Redesigning a minibinder for a putative pre-16S rRNA nuclease

The target is a putative pre-16S rRNA nuclease from Xanthomonadaceae.

Target sequence: MMIEGSVLGFDVGRRRIGVAIGSALGGGARPVAVIDVHDDIADARQLQKVMREWRPAGCVVGDPQTLSGEDQPIRVFARAFAQMLKREFKIPVVMMDERSSSVEAAQGFAQRRAEGRAKRRDAHALDAFAAAIIVERWIASPEDAIEIES

Starting binder sequence: NLLKSLEEKMDRMFDLADLLEDHPENADEIQKEFDKVFEEMEEIIKSGDHSPREQRIGRLFGGMGEYLRKQLEELRRKHQ

Here is the predicted structure of the unmutated complex.
């Protein structure tokens, strides 16, 4: 689904959520923040801060479906996070399959860096980069996005 | 070729950010080299005719570079 205006993208993980800003009509996507996760709950203050700062017209949440069946719990969390965004902020929310190849080189770099036993700070920054990759995939193929029901 | 150049610059920028965190006593020198590498990467992104796909990749690496620069500014502020 196409969202007109700026969007925030989210890469949902067990410990952190990467955040990026982007627009289909603007200059693409870039990483902006990371939100802490405590016991499968995103830090509310940090989330409110990014939503107030960027005031997005909608949100794009990564769907880790491209991972093995062993990532089912994280996919449940990612979907719950997306549903919470729609309820709390009353804006369009879509989920984006992470399997798109339109920015494969950037994804490959991020994965190699993470697997190279990068320091903890690298992991933080790479989470935000992964969110930017998700937004760029949505910009390239918005028809592949699945809208979150209210 | 574009991709390899961008990846090399980005790897160096990550390494410099790690080095600054580990050695804040050398922050000025590390920041200067970080800024130089970032400028070199930005020039690569700007030069030549790039396809829409290459432009998206360049934007992603450029945005990541800016994100890392902001993290370094915060690290330096905390160590003053």
């Amino acid at each position: 689904m196409m969202i007109e205006g700026s969007v925030l993208g989210f890469d949902v993980g067990r410990r952190r959520i990467g955040v990026a800003i982007g627009s289909a009509l603007g200059g693409g996507a870039r990483p902006v923040a990371v939100i802490d996760v405590h016991d499968d709950i995103a830090d509310a203050r940090q989330l409110q801060k990014v939503m107030r700062e960027w005031r997005p017209a909608g949100c794009v949440v990564g769907d880790p479906q491209t991972l093995s069946g062993e990532d089912q719990p994280i996919r449940v969390f990612a979907r719950a996070f997306a549903q919470m965004l729609k309820r709390e902020f009353k804006i369009p929310v879509v989920m984006m399959d992470e399997r798109s190849s339109s920015v494969e080189a950037a994804q490959g770099f991020a994965q190699r860096r993470a697997e190279g036993r990068a320091k903890r700070r690298d992991a933080h920054a790479l989470d935000a980069f992964a969110a930017a990759i998700i937004v760029e995939r949505w910009i390239a193929s918005p028809e592949d996005a699945i809208e979150i029901e209210s | 070729n574009l991709l390899k150049s961008l990846e090399e610059k980005m790897d160096r920028m990550f390494d410099l950010a790690d080095l600054l965190e580990d050695h804040p006593e050398n922050a000025d020198e590390i920041q200067k080299e970080f800024d130089k590498v970032f400028e070199e990467m930005e020039e690569i992104i700007k030069s030549g005719d790039h396809s829409p796909r290459e432009q998206r990749i360049g934007r992603l690496f450029g945005g990541m570079g800016e994100y890392l620069r902001k993290q370094l500014e915060e690290l330096r502020r905390k160590h003053q």

Nothing here is measured: all structures and effects on binding are computed predictions.

1. What happens when the binder takes p.Met10Ala and p.Arg56Met together? Met10, in helix 1, rests on target Phe109, and Arg56, in helix 3, lies against target Glu136 and Ala140. Predicted affinity rises, and this design becomes the running best. Ala10 still touches Phe109, which binder Met64 now also reaches, while Met56 meets target Val103 and Glu136. Methionine may suit the nonpolar Val103, and alanine may make room around Phe109, but neither substitution can be credited alone.

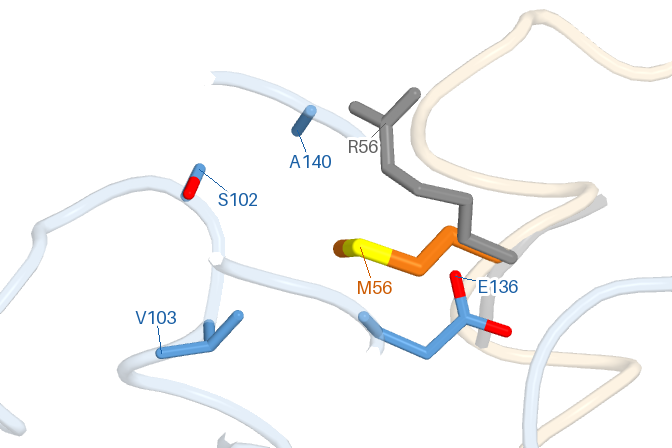
Binder p.Arg56Met, with the old side chain gray, the new one orange, and target Ser102, Val103, Glu136 and Ala140 blue. The close-ups each come from a single predicted structure, whose polar contacts are dashed; only those that persist from model to model count as bonds in the text.

2. How does helix 1 respond to p.Glu7Ser with p.Asp18Glu? Glu7 touches target Phe109 and forms a salt bridge with Arg112, while Asp18 bridges target Arg113 and Arg121. The pair is computed to be unfavorable and is dropped. Ser7 loses Arg112, though binder Asp11 picks it up, and Glu18 loses Arg121. Binder Gln71 and Leu75 also give up contacts with Arg121, so a looser hold on that arginine is a plausible cause.

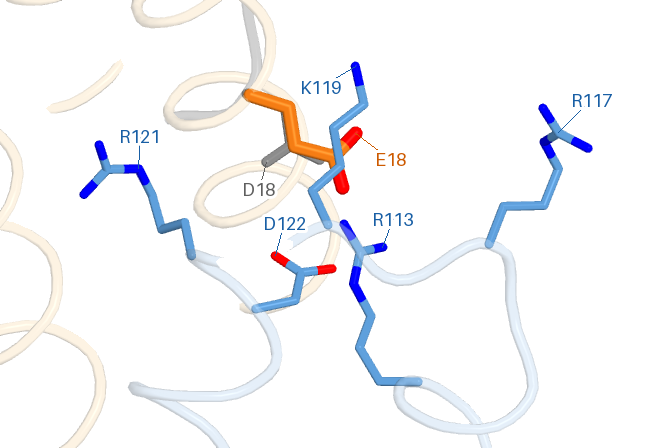
Binder p.Asp18Glu beside target Arg113, Lys119, Arg121 and Asp122.

3. What does p.Phe14Leu do? The binder's ring projects from helix 1 among target Phe109, Arg113, Asp122, Ala125 and Leu126. The predicted effect is negative, so Phe14 stays. Leucine reaches only Phe109 and Arg113, and binder Asp18 and Gln71 lose contact with target Arg121. The smaller, branched side chain probably cannot fill the space that the ring occupies.

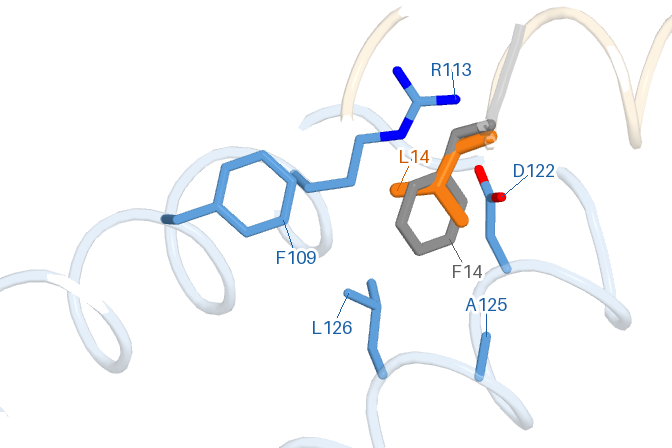
Binder p.Phe14Leu among target Phe109, Arg113, Asp122, Ala125 and Leu126.

4. How does p.Leu60Gln fare in helix 3? Binder Leu60 nestles against target Phe129, Ala132, Ile133 and Glu136. Predicted affinity falls sharply, and the leucine is retained. No reliable bound arrangement emerges, so there are no new contacts to read. Burying a polar amide in this largely hydrophobic patch would likely cost hydrogen bonds to water with little in return.

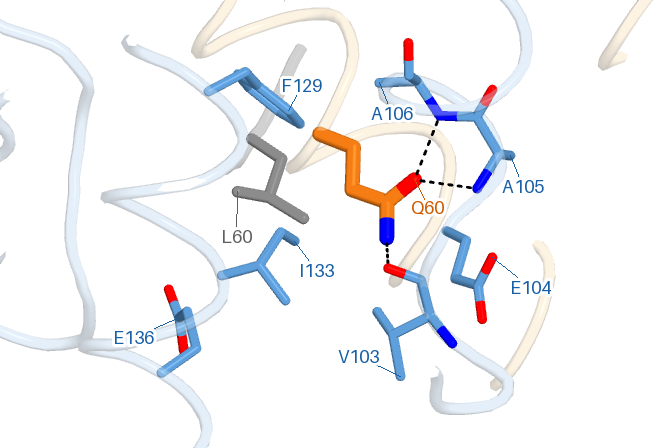
Binder p.Leu60Gln with target Val103, Phe129, Ile133 and Glu136.

5. What about the neighboring substitution, p.Arg59His? Binder Arg59 touches target Gly28 and pairs with the charge of Glu136. This step is computed to be unfavorable and is not kept. Histidine lies along target Gly27, Gly28 and Ala29 and hydrogen-bonds to the Ala29 backbone. These additions apparently fail to repay the lost salt bridge, which a shorter, mostly neutral side chain is poorly suited to make.

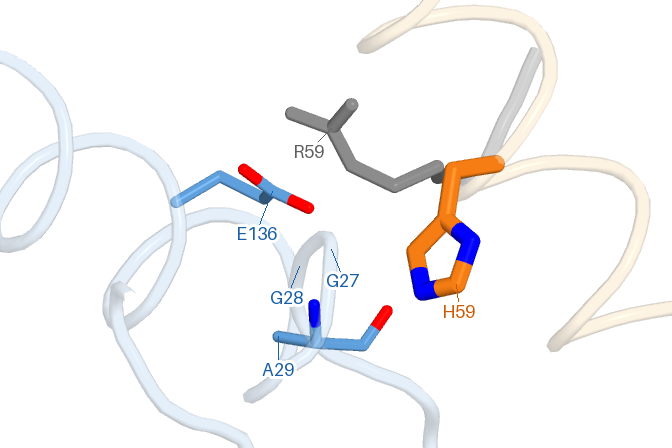
Binder p.Arg59His near target Gly27, Gly28, Ala29 and Glu136.

6. Does p.Asp11Ser alter the prediction? In helix 1, Asp11 contacts target Phe109 and forms a salt bridge with Arg113. Predicted affinity is about the same, and the running best stands. Serine only grazes those two residues. The bridge may be dispensable because binder Asp15 and Asp18 also pair with Arg113.

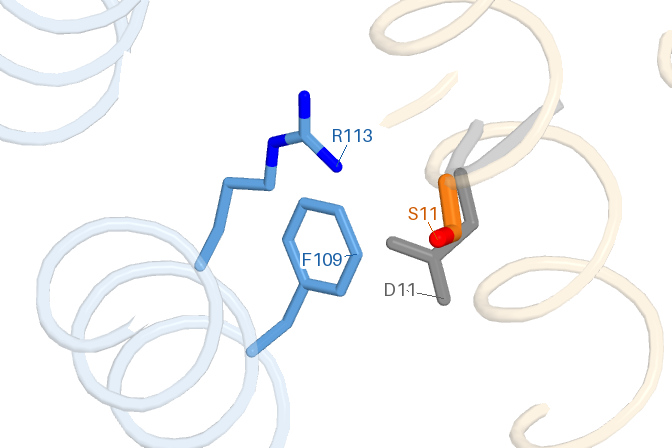
Binder p.Asp11Ser beside target Phe109 and Arg113.

7. What follows from combining p.Tyr67Phe and p.Leu75Met in helix 3? Tyr67 sits against target Pro31, Val32, Ala125 and Ala128, and Leu75 against target Arg121. The predicted effect is roughly neutral, and neither is adopted. Phe67 keeps the ring's contacts and adds target Ala33, while Met75 still meets Arg121. This suggests that the tyrosine hydroxyl contributes little, although the pairing could hide offsetting effects.

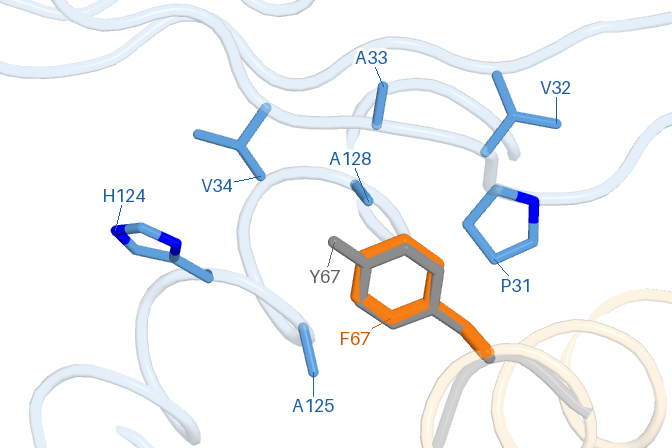
Binder p.Tyr67Phe with target Pro31, Val32, Ala33, Ala125 and Ala128.

8. What is the effect of p.Asp22Ser? Binder Asp22, in helix 1, makes a salt bridge with Lys119 on a target loop. Predicted affinity falls, so the aspartate remains. Serine hydrogen-bonds to the lysine, while binder Asp11 loses target Phe109 and binder Gln71 loses its bond to the target Arg121 backbone. A neutral hydroxyl is probably a poor replacement for the binder's only charge pairing with Lys119.

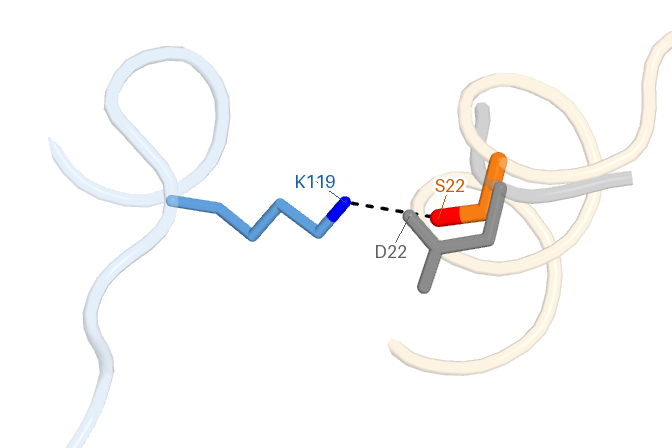
Binder p.Asp22Ser next to target Lys119.

9. What comes of adding a side chain with p.Gly63Val? Binder Gly63, in helix 3, just brushes target Arg30 and Pro31. The substitution is computed to be strongly unfavorable and is discarded. The binder can no longer be placed on the target with confidence. Glycine likely lets the helix approach closely here, leaving no room for a branched valine.

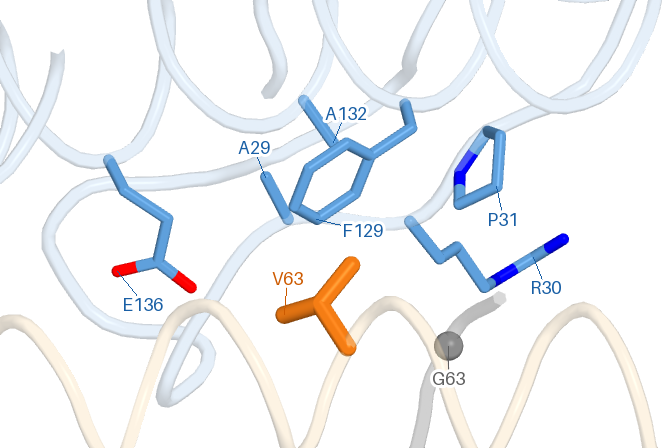
Binder p.Gly63Val with target Arg30, Pro31, Phe129 and Ala132.

10. How does an aromatic ring do early in helix 1, with p.Leu3Phe? Binder Leu3 touches only target Ala105. Predicted affinity hardly moves, leaving the running best in place. Phe3 meets the same alanine; elsewhere, binder Met56 gains target Ser102 and binder Leu75 loses target Arg121. The ring seems to find little extra surface to cover.

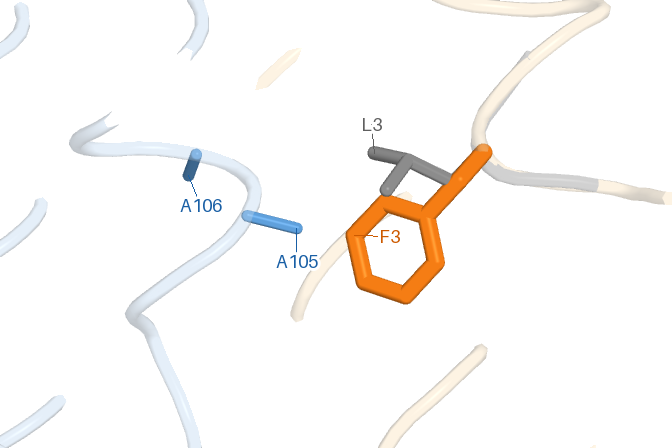
Binder p.Leu3Phe near target Ala105 and Ala106.

11. And a smaller side chain there, with p.Leu3Val? The starting point is again binder Leu3 against target Ala105. This step is computed to be about neutral, and leucine stays. Valine preserves the contact, and binder Met56 again reaches target Ser102. Size appears to matter little among the hydrophobic residues tried at this position.

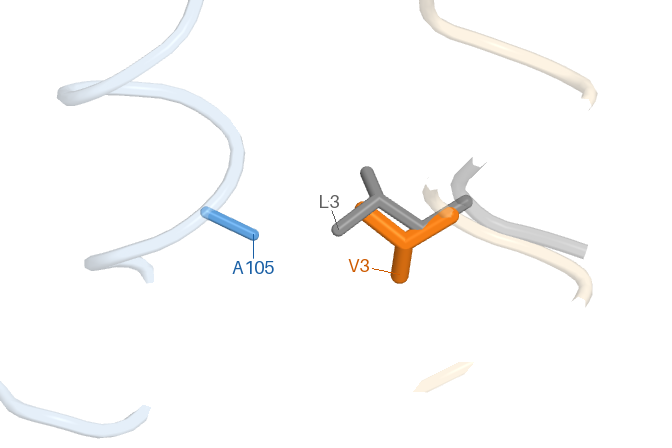
Binder p.Leu3Val beside target Ala105.

12. What does p.Glu7Tyr bring? Binder Glu7 leans on target Phe109 and pairs with Arg112. There is no appreciable predicted effect, so the running best is unchanged. Tyrosine contacts target Ala105, Phe109 and Arg112 and hydrogen-bonds to the backbone of the first two. These gains may simply balance the lost salt bridge, or the position may contribute little either way.

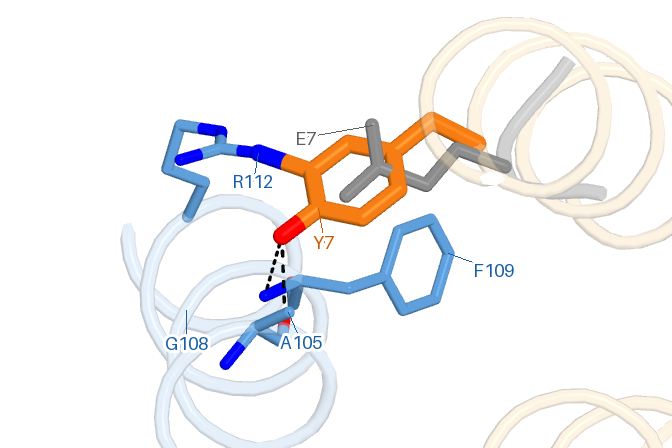
Binder p.Glu7Tyr with target Ala105, Gly108, Phe109 and Arg112.

13. Where does p.Met56Trp lead? In the running best, Met56 lies against target Val103 and Glu136. The predicted effect is strongly negative, and methionine is kept. Tryptophan retains both contacts and adds a hydrogen bond to Glu136, while binder Gln71 loses its bond to the target Arg121 backbone. The bulky ring may be hard to accommodate, but the contacts do not explain so large a drop.

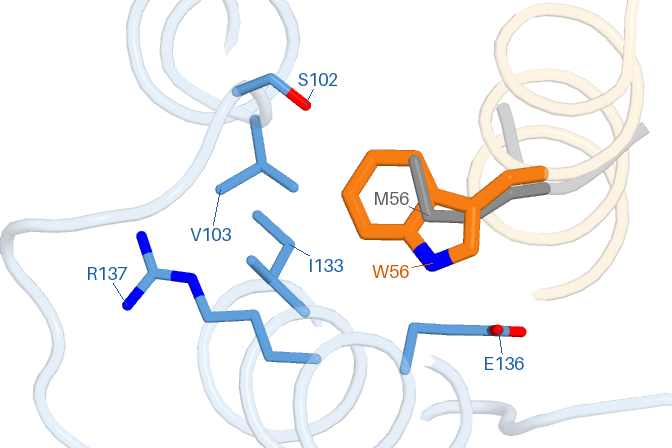
Binder p.Met56Trp among target Ser102, Val103, Ile133, Glu136 and Arg137.

14. What happens when one hydrophobic residue replaces another in p.Met64Leu? Binder Met64, in helix 3, touches target Phe109 and Phe129. The substitution is computed to be favorable and joins the running best. Leu64 keeps Phe129 and trades Phe109 for target Ala125. With fewer rotatable bonds, leucine may fit this nonpolar surface while giving up less freedom on binding.

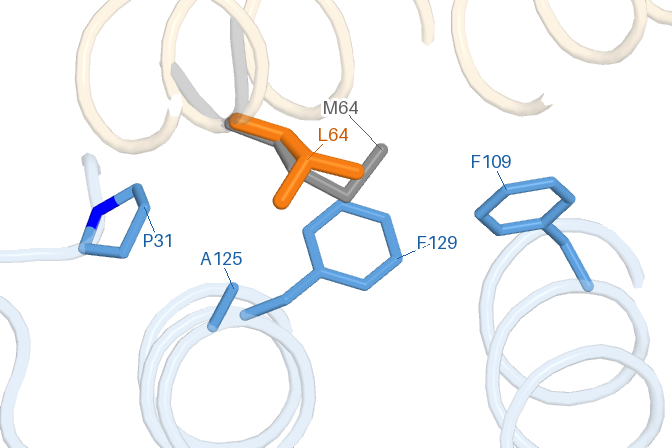
Binder p.Met64Leu with target Pro31, Phe109, Ala125 and Phe129.

15. How do p.Ala17Met and p.Tyr67Glu act together? Ala17, in helix 1, hydrogen-bonds through its backbone to target Arg121, and Tyr67 covers target Pro31, Val32, Ala125 and Ala128. Predicted affinity falls steeply, and both are set aside. Met17 rests on Arg121 and binder Asp18 gains a bridge to target Lys119, but Glu67 keeps only Ala125. Replacing a ring with a charge on a nonpolar patch is the likelier cause, though a role for Met17 cannot be excluded.

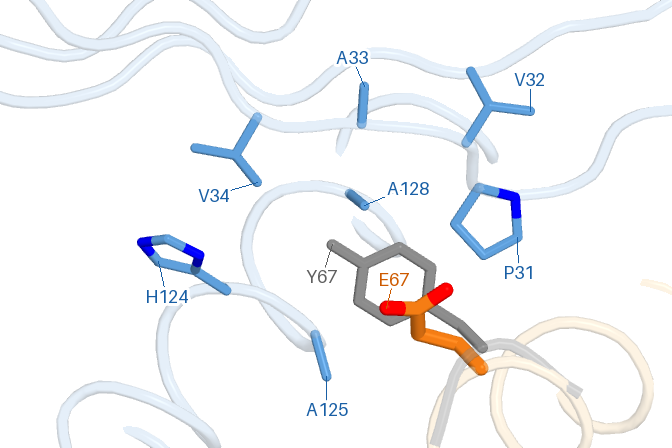
Binder p.Tyr67Glu near target Pro31, Val32, Ala125 and Ala128.

16. With binder Leu64 in place, what does p.Phe14Leu do? Phe14 still contacts target Phe109, Arg113, Asp122, Ala125 and Leu126. The predicted effect is again negative, and phenylalanine is retained. Leucine keeps Asp122 this time but misses Ala125 and Leu126, and binder Ala17, Asp18 and Gln71 lose polar links to target Arg121. The repeat suggests that the ring both fills its site and supports the contacts around that arginine.

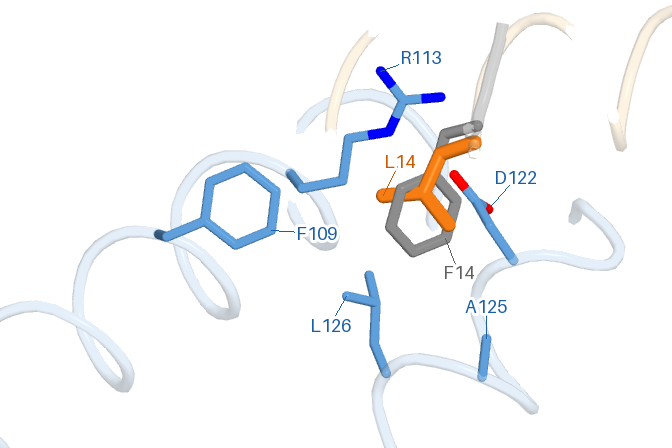
Binder p.Phe14Leu with target Phe109, Arg113, Asp122, Ala125 and Leu126.

The best design overall comes from step 14 and carries p.Met10Ala, p.Arg56Met and p.Met64Leu. Its predicted affinity is far above that of the start, and its interface is modelled with confidence.

Final binder sequence: NLLKSLEEKADRMFDLADLLEDHPENADEIQKEFDKVFEEMEEIIKSGDHSPREQMIGRLFGGLGEYLRKQLEELRRKHQ

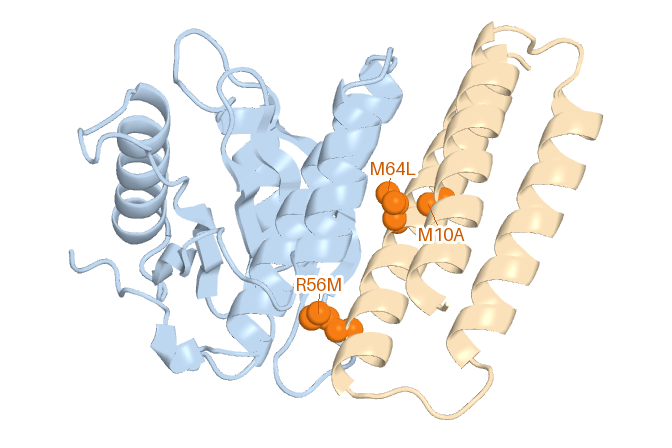
The final complex, with the target pale blue, the binder pale orange and the side chains that differ from the start as orange spheres.

Against this target, the predictions favor a closely fitted hydrophobic center. On the binder, that means Phe14 reaching from target Phe109 to Leu126, Leu60 and Leu64 around target Phe129, and probably an aromatic ring at position 67 over target Pro31 and Val32. They also favor glycine at binder position 63, and Ala10 with Met56 as a pair. Around that center, they favor complementary charges: binder Asp22 with target Lys119, binder Arg59 with target Glu136 and, less certainly, binder Asp18 with target Arg113 and Arg121.

Binder positions 3, 7 and 11 tolerate the single substitutions tried, with no predicted gain. The predictions argue against shrinking Phe14, making Leu60 polar, enlarging Gly63, putting tryptophan at position 56, removing the charges at 22 and 59, and probably placing an acid at 67.